Tuning a minibinder against a HEPN domain-containing protein

A phenylalanine projects from a helix of the target, with leucine, isoleucine, valine and other aromatic residues nearby. This site belongs to a HEPN domain-containing protein from Lactococcus garvieae, and the binder is a helical miniprotein of 65 residues. All structures and binding outcomes here come from computation, not measurement.

Target sequence: LNIEYSNVEKEFNDILYKYFESQKLQDLIERYLTVGQNQMRVSTALLVLTSAIESYIRYGNGKNPNLQKKLNLIICGAYNKENNVSKIIKDNRDWYIHAEESKERKKLSETDLLPYVIDLQNYLREYILKELGVKDIPEVNKLVRLL

Starting binder: MSSKSFIALLFEWFLKKASKAKDEEEREKLFELFYNSVVEFLKNNGYEDTMEEFIDLVEEYLKKR

The two are predicted to dock like this:
Amino acid sequence: LNIEYSNVEKEFNDILYKYFESQKLQDLIERYLTVGQNQMRVSTALLVLTSAIESYIRYGNGKNPNLQKKLNLIICGAYNKENNVSKIIKDNRDWYIHAEESKERKKLSETDLLPYVIDLQNYLREYILKELGVKDIPEVNKLVRLL
Amino acid sequence: MSSKSFIALLFEWFLKKASKAKDEEEREKLFELFYNSVVEFLKNNGYEDTMEEFIDLVEEYLKKR
């Protein structure tokens, strides 16, 4: 197992380097951890997580995709892979920030929103581990079925 | 265990990786490599507060074993 030990040491060093070299990644991780460490309303957690995602993700050329595309990337692995979870999260973020009348019928109660927020936390955790260069990230079972 | 910081998240990830070790000897070697790699990196780059947090996390983990 000699090759695995040297690869493991390099992997740790690379993860640490990625973290400390990127203020944006540090900020993303801090906001993710804040949600996990603190009691807060489900709607507040939604806003913190979506704000963190919105601040972090840019196209490779620096252009800024909309929140829906950023959620598609985190949840389904590509900016243009539309899915039910991304849409519901986006619509509820819009409602809870500005009480947009066009989104009122799409609003979920705190209770109904909870499984989406839990799943978003797990998707974001998986995404953060990928950004850190972690290999073989275990898949976490999700509460809401992707359609 | 809830992650409270980046170093706690990294430690949690490491523990999941170590749980896949084939036996206790491999697990101990991985743990030693992990500990030494993290401490040396943090020390050499001046991240002393993070290093102290990491050492405390490891000590707490070992007390519970």

That phenylalanine is target Phe12, and binder Trp13, Phe14 and Phe34 initially gather around it. The binder's first two helices face the target. Each step mutates the template, meaning the best design so far.

With p.Ser5Met, the binder likely ranks far below the template. Binder Ser5, in the loop before the first helix, only grazes target Leu33 and Gln37. With methionine, no reliable complex is obtained, so crowding by the longer side chain is only a possible explanation.

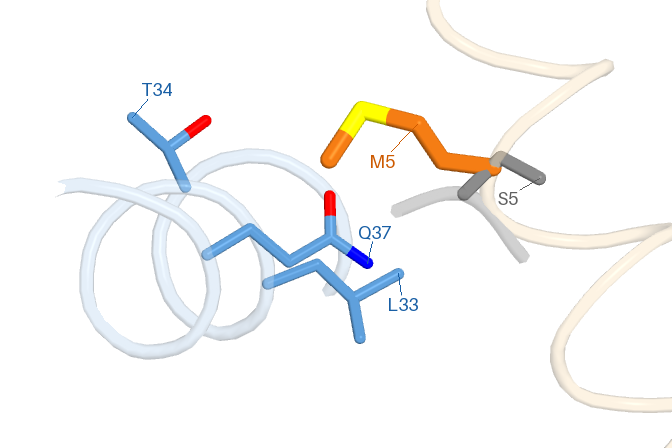
Binder p.Ser5Met beside target Leu33, Thr34 and Gln37, with the old side chain gray, the new one orange and target residues blue. Each close-up shows one of several predicted models, with close polar atoms joined by dashes; some don't hold up in repeat predictions, and the text doesn't count them.

The binder bearing p.Lys16Gln/p.Tyr47Leu is predicted to stick far worse than the template. Binder Lys16, in the first helix, lies near the similarly charged target Arg125, while loop residue Tyr47 rests against target Phe20. Removing a repulsion sounds helpful, but this variant cannot be placed reliably on the target, and neither mutation can be blamed alone.

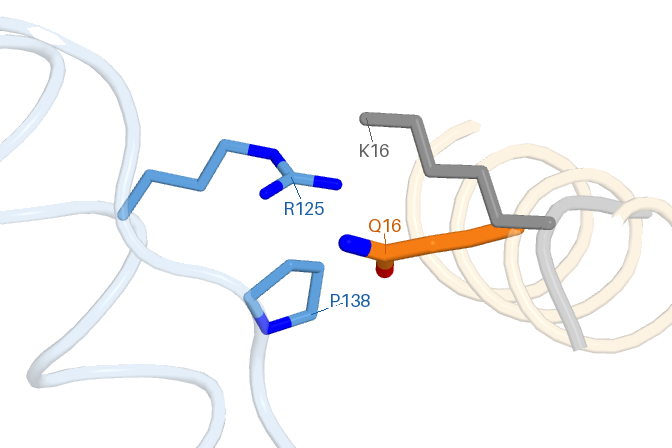
Binder p.Lys16Gln with target Arg125 and Pro138.

One would expect the p.Tyr47Lys variant to bind more tightly than the template. Lysine keeps the loop's contact with target Phe20, and binder Ser37 gains one with target Glu9. Lysine's hydrocarbon stem may cover the target ring while its charged tip stays in water. This variant becomes the template.

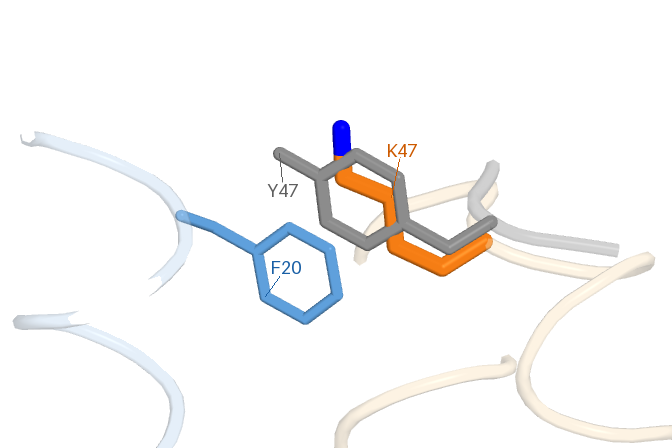
Binder p.Tyr47Lys with target Phe20.

For p.Leu33Tyr/p.Ser37Pro, the predicted strength of binding shrinks sharply. In the second helix, binder Leu33 touches target Tyr5 and Glu9, whereas tyrosine keeps only Tyr5. Proline retains serine's contact with target Glu9, but it lacks a backbone amide hydrogen and may distort the helix. The two effects are not separated.

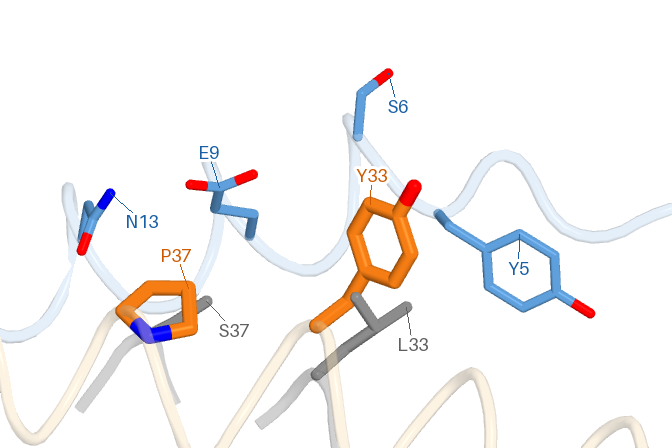
Binder p.Leu33Tyr/p.Ser37Pro with target Tyr5, Ser6, Glu9 and Asn13.

Computed affinity after p.Ser5Met, now alongside Lys47, stands far below that of the template. Methionine presses against target Leu33 and Gln37, which serine only brushes, but binder Phe6 loses target Ile29 and binder Ser37 loses target Glu9. Extra bulk in this loop may shift the binder's seating.

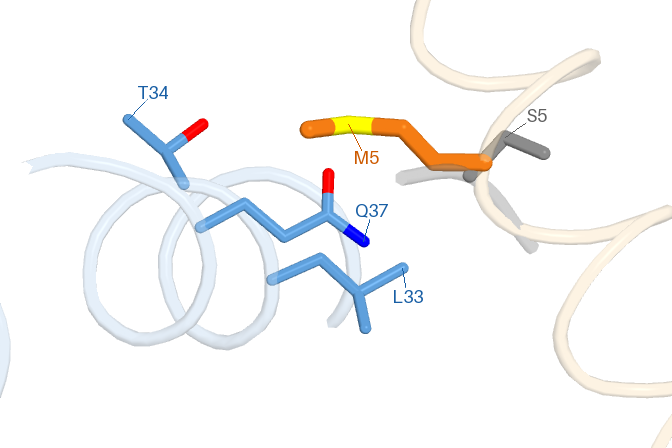
Binder p.Ser5Met with target Leu33, Thr34 and Gln37.

With p.Phe6Ile, the binder likely falls far below the template. Binder Phe6, in the first helix, nestles among target Leu16, Tyr19, Ile29 and Leu132, and the isoleucine variant yields no dependable bound structure. Isoleucine is also hydrophobic, which suggests that this pocket needs the ring's reach and flat shape.

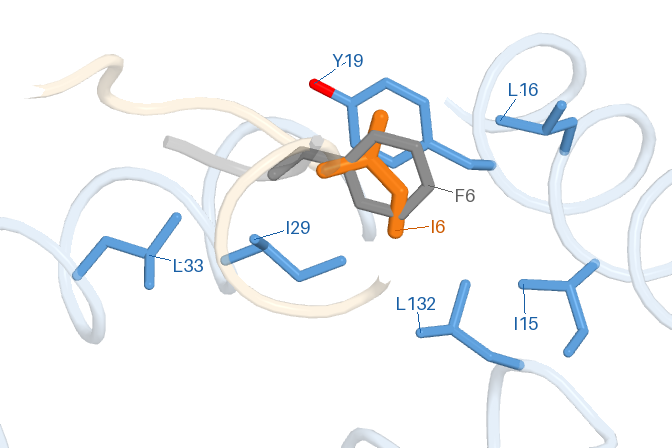
Binder p.Phe6Ile with target Leu16, Tyr19, Ile29 and Leu132.

The binder bearing p.Ala21Val/p.Ser37Thr is predicted to stick better than the template. Loop position 21 makes no lasting target contact with either side chain. Binder position 37 trades target Glu9 for Phe12, plausibly because threonine's added methyl group suits the ring. Binder Trp13 and Leu33 gain target Ile15 and Val8, respectively, while binder Leu10 and Val38 lose target Phe12 and Leu16. Neither mutation can take sole credit, and both enter the template.

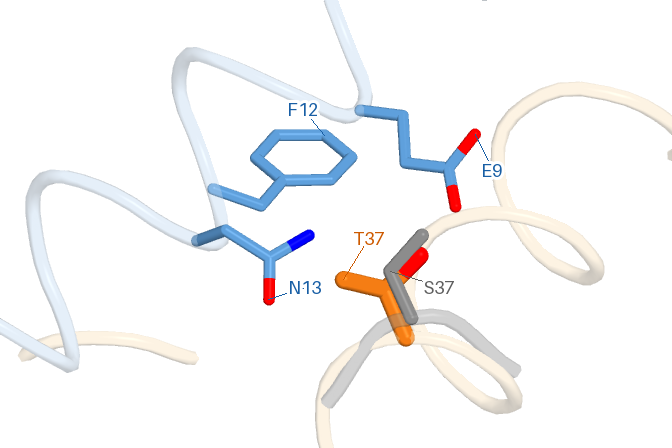
Binder p.Ser37Thr with target Glu9, Phe12 and Asn13.

One would expect p.Ser5Met on this template to bind far more weakly. Serine skims target Leu33, whereas methionine lies against both Leu33 and Thr34. Binder Leu9 also gains target Leu33, and binder Lys16 loses target Pro138. Added contact evidently need not mean a better fit.

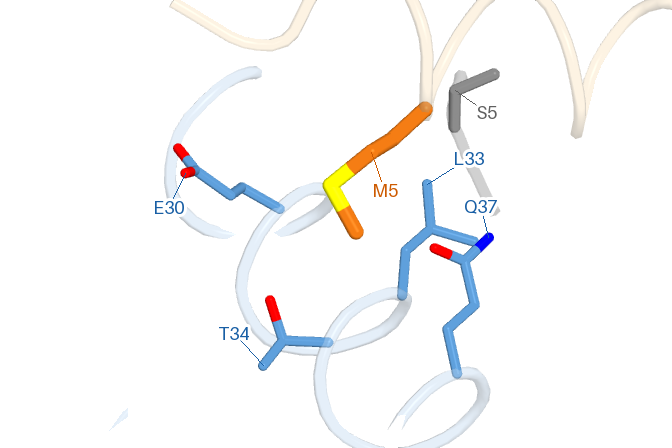
Binder p.Ser5Met with target Glu30, Leu33, Thr34 and Gln37.

For p.Glu60Asp, the modelled strength of binding persists at about the same level. Neither acid, on the binder's third helix, holds a contact with the target, which probably explains the indifference. Binder Ser2 picks up target Gly36, but the template is unchanged.

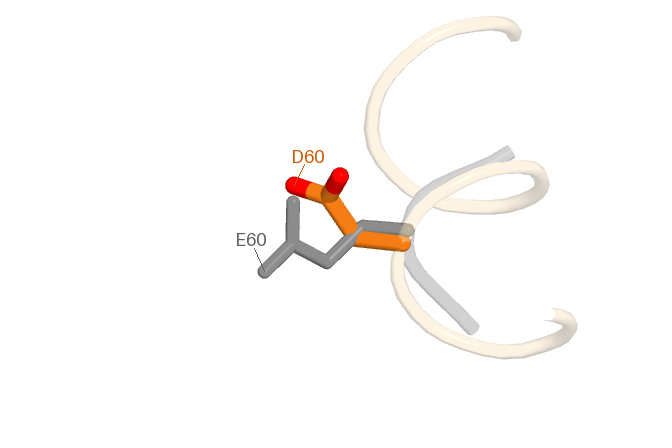
Binder p.Glu60Asp, with no target residue near enough to draw.

Predicted affinity after p.Leu30Phe stands roughly level with that of the template. Binder Leu30, in the second helix, lightly touches target Tyr5, Val8 and Phe12. Phenylalanine settles against target Ile3, Val8 and Phe12, while binder Lys16 loses target Pro138. The contacts do not explain why fuller packing brings no gain, and leucine stays.

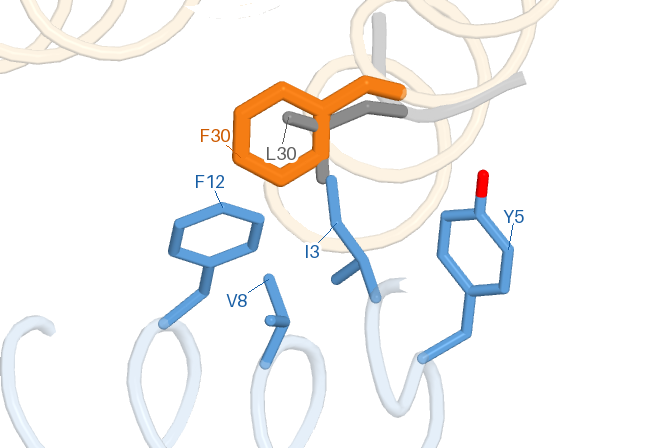
Binder p.Leu30Phe with target Ile3, Tyr5, Val8 and Phe12.

With p.Leu9Phe, the binder likely ranks above the template. Binder Leu9, in the first helix, scarcely reaches target Arg125 and Ile128. Phenylalanine engages both, along with target Leu33 and Leu129, apparently filling a largely hydrophobic space that leucine leaves open. Binder Leu30 also gains target Phe12. The improvement comes although binder Glu12 loses its salt bridge to target Arg125, and binder Phe6 and Lys16 lose target Leu16 and Pro138, respectively. Phe9 joins the template.

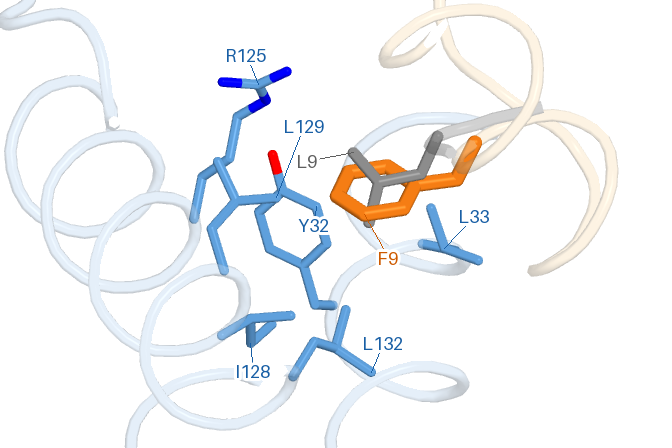
Binder p.Leu9Phe with target Leu33, Arg125, Ile128 and Leu129.

The binder bearing p.Phe9Leu/p.Leu10Asn is predicted to stick far worse than the template. It gives up the new ring and replaces binder Leu10, which leans on target Leu16, and no credible complex emerges. The previous template docks with leucine at position 9 and differs from this variant only at position 10. Asparagine is therefore implicated, probably because its polar amide suits a hydrophobic surface poorly.

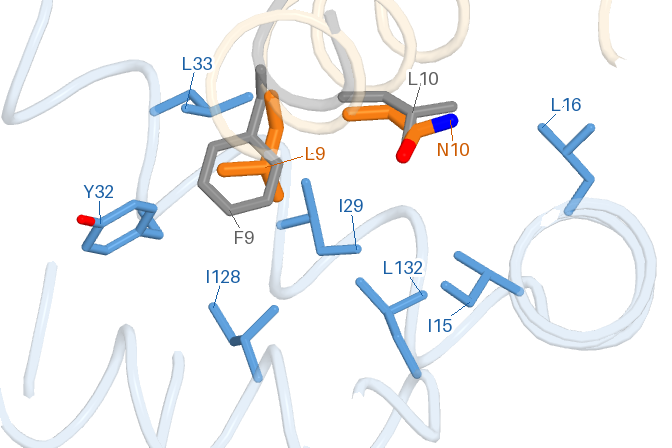
Binder p.Phe9Leu/p.Leu10Asn with target Ile15, Leu16, Leu33 and Ile128.

One would expect p.Phe14Arg/p.Thr37Asn to bind far more weakly than the template. Binder Phe14 and Thr37 meet target Phe12 from the first and second helices, and the variant has no trustworthy bound arrangement. Burying charged or polar groups around that ring is probably costly, though each mutation's share is unknown.

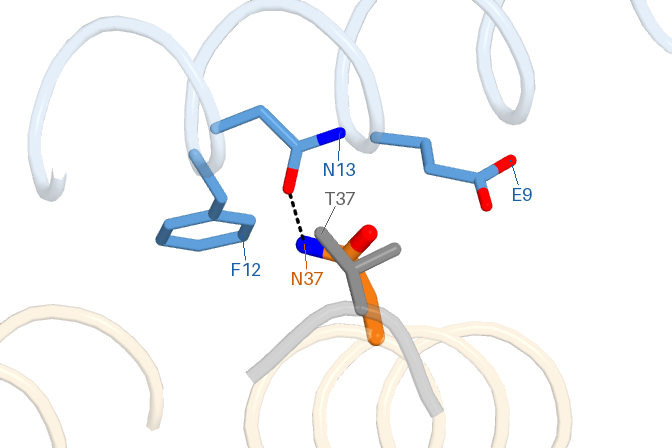
Binder p.Thr37Asn with target Glu9, Phe12 and Asn13.

For p.Phe6Leu, the computed strength of binding drops steeply. Binder Phe6 touches target Tyr19, Ile29 and Leu132, but leucine retains only Tyr19. As with isoleucine, a smaller aliphatic side chain seems unable to span the pocket.

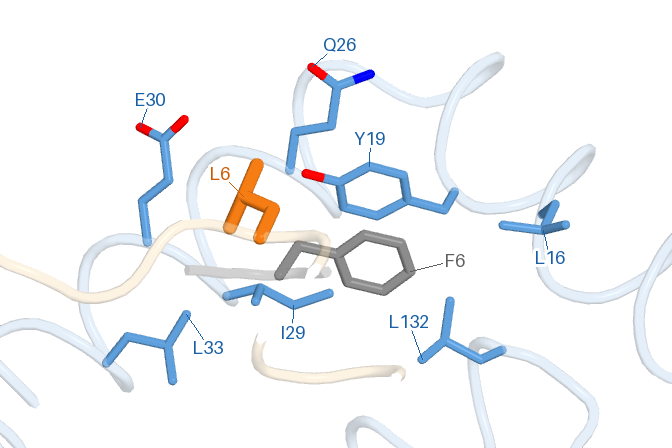
Binder p.Phe6Leu with target Leu16, Tyr19, Ile29 and Leu132.

Expected affinity after p.Lys4Arg stands about level with that of the template. In the binder's opening loop, lysine brushes target Gln37, and arginine brushes target Leu33 as well. Preserving the charge at so peripheral a position plausibly changes little, and the mutation is not kept.

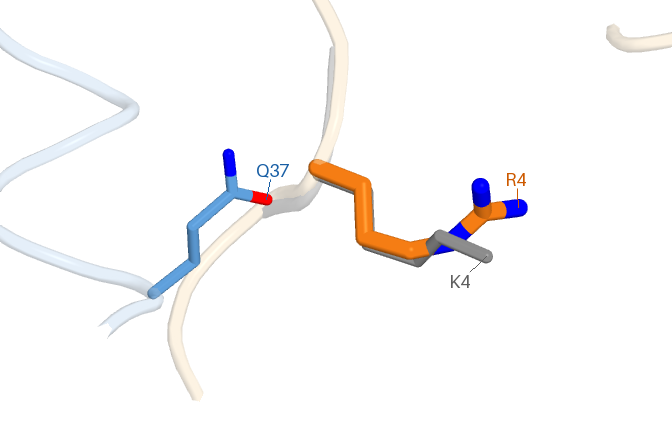
Binder p.Lys4Arg with target Gln37.

With p.Ser5Ala, the binder likely ranks alongside the template. Serine grazes target Leu33, and alanine grazes target Leu33 and Gln37. Set beside methionine, this suggests that small size matters more here than the hydroxyl group. Serine stays.

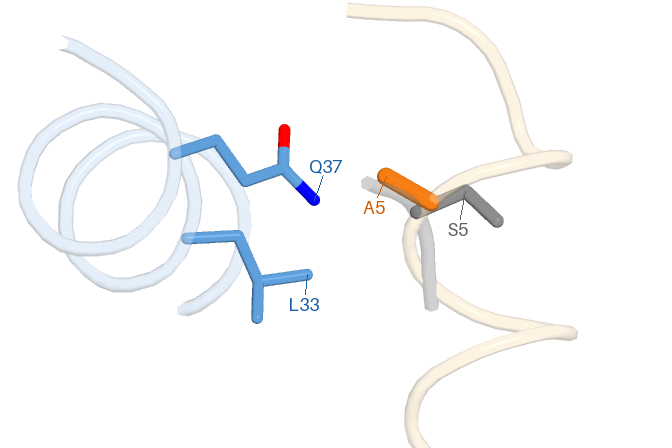
Binder p.Ser5Ala with target Leu33 and Gln37.

The best design overall carries p.Leu9Phe/p.Ala21Val/p.Ser37Thr/p.Tyr47Lys. It is predicted to bind far better than the starting binder, and its interface is modelled with confidence.

Final binder: MSSKSFIAFLFEWFLKKASKVKDEEEREKLFELFYNTVVEFLKNNGKEDTMEEFIDLVEEYLKKR

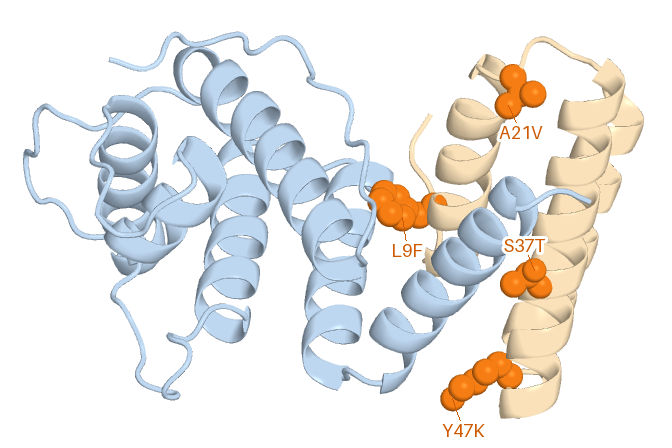
The final complex, with the target pale blue, the binder pale orange and side chains that differ from the start shown as orange spheres.

The predictions favor aromatic residues on the binder's first helix: Phe6 against target Tyr19, Ile29 and Leu132, and Phe9 against target Leu33, Arg125, Ile128 and Leu129. They also favor a hydrophobic residue such as binder Leu10 on target Leu16, and a largely nonpolar collar around target Phe12, formed by binder Trp13, Phe14, Leu30, Leu33, Phe34 and Thr37. Beside target Phe20, lysine is preferred to tyrosine at binder position 47. Binder Val38, Phe41 and Leu42 extend the cover over target Leu16, Tyr17 and Phe20, binder Lys17 forms a salt bridge with target Glu11, and binder Ser2 hydrogen-bonds to the backbone of target Gly36, although no step tests these residues.

The predictions favor keeping binder position 5 small, as serine or alanine. They argue against methionine there, leucine or isoleucine at position 6, and asparagine at position 10. They also disfavor p.Lys16Gln/p.Tyr47Leu, p.Leu33Tyr/p.Ser37Pro and p.Phe14Arg/p.Thr37Asn, each judged only as a pair.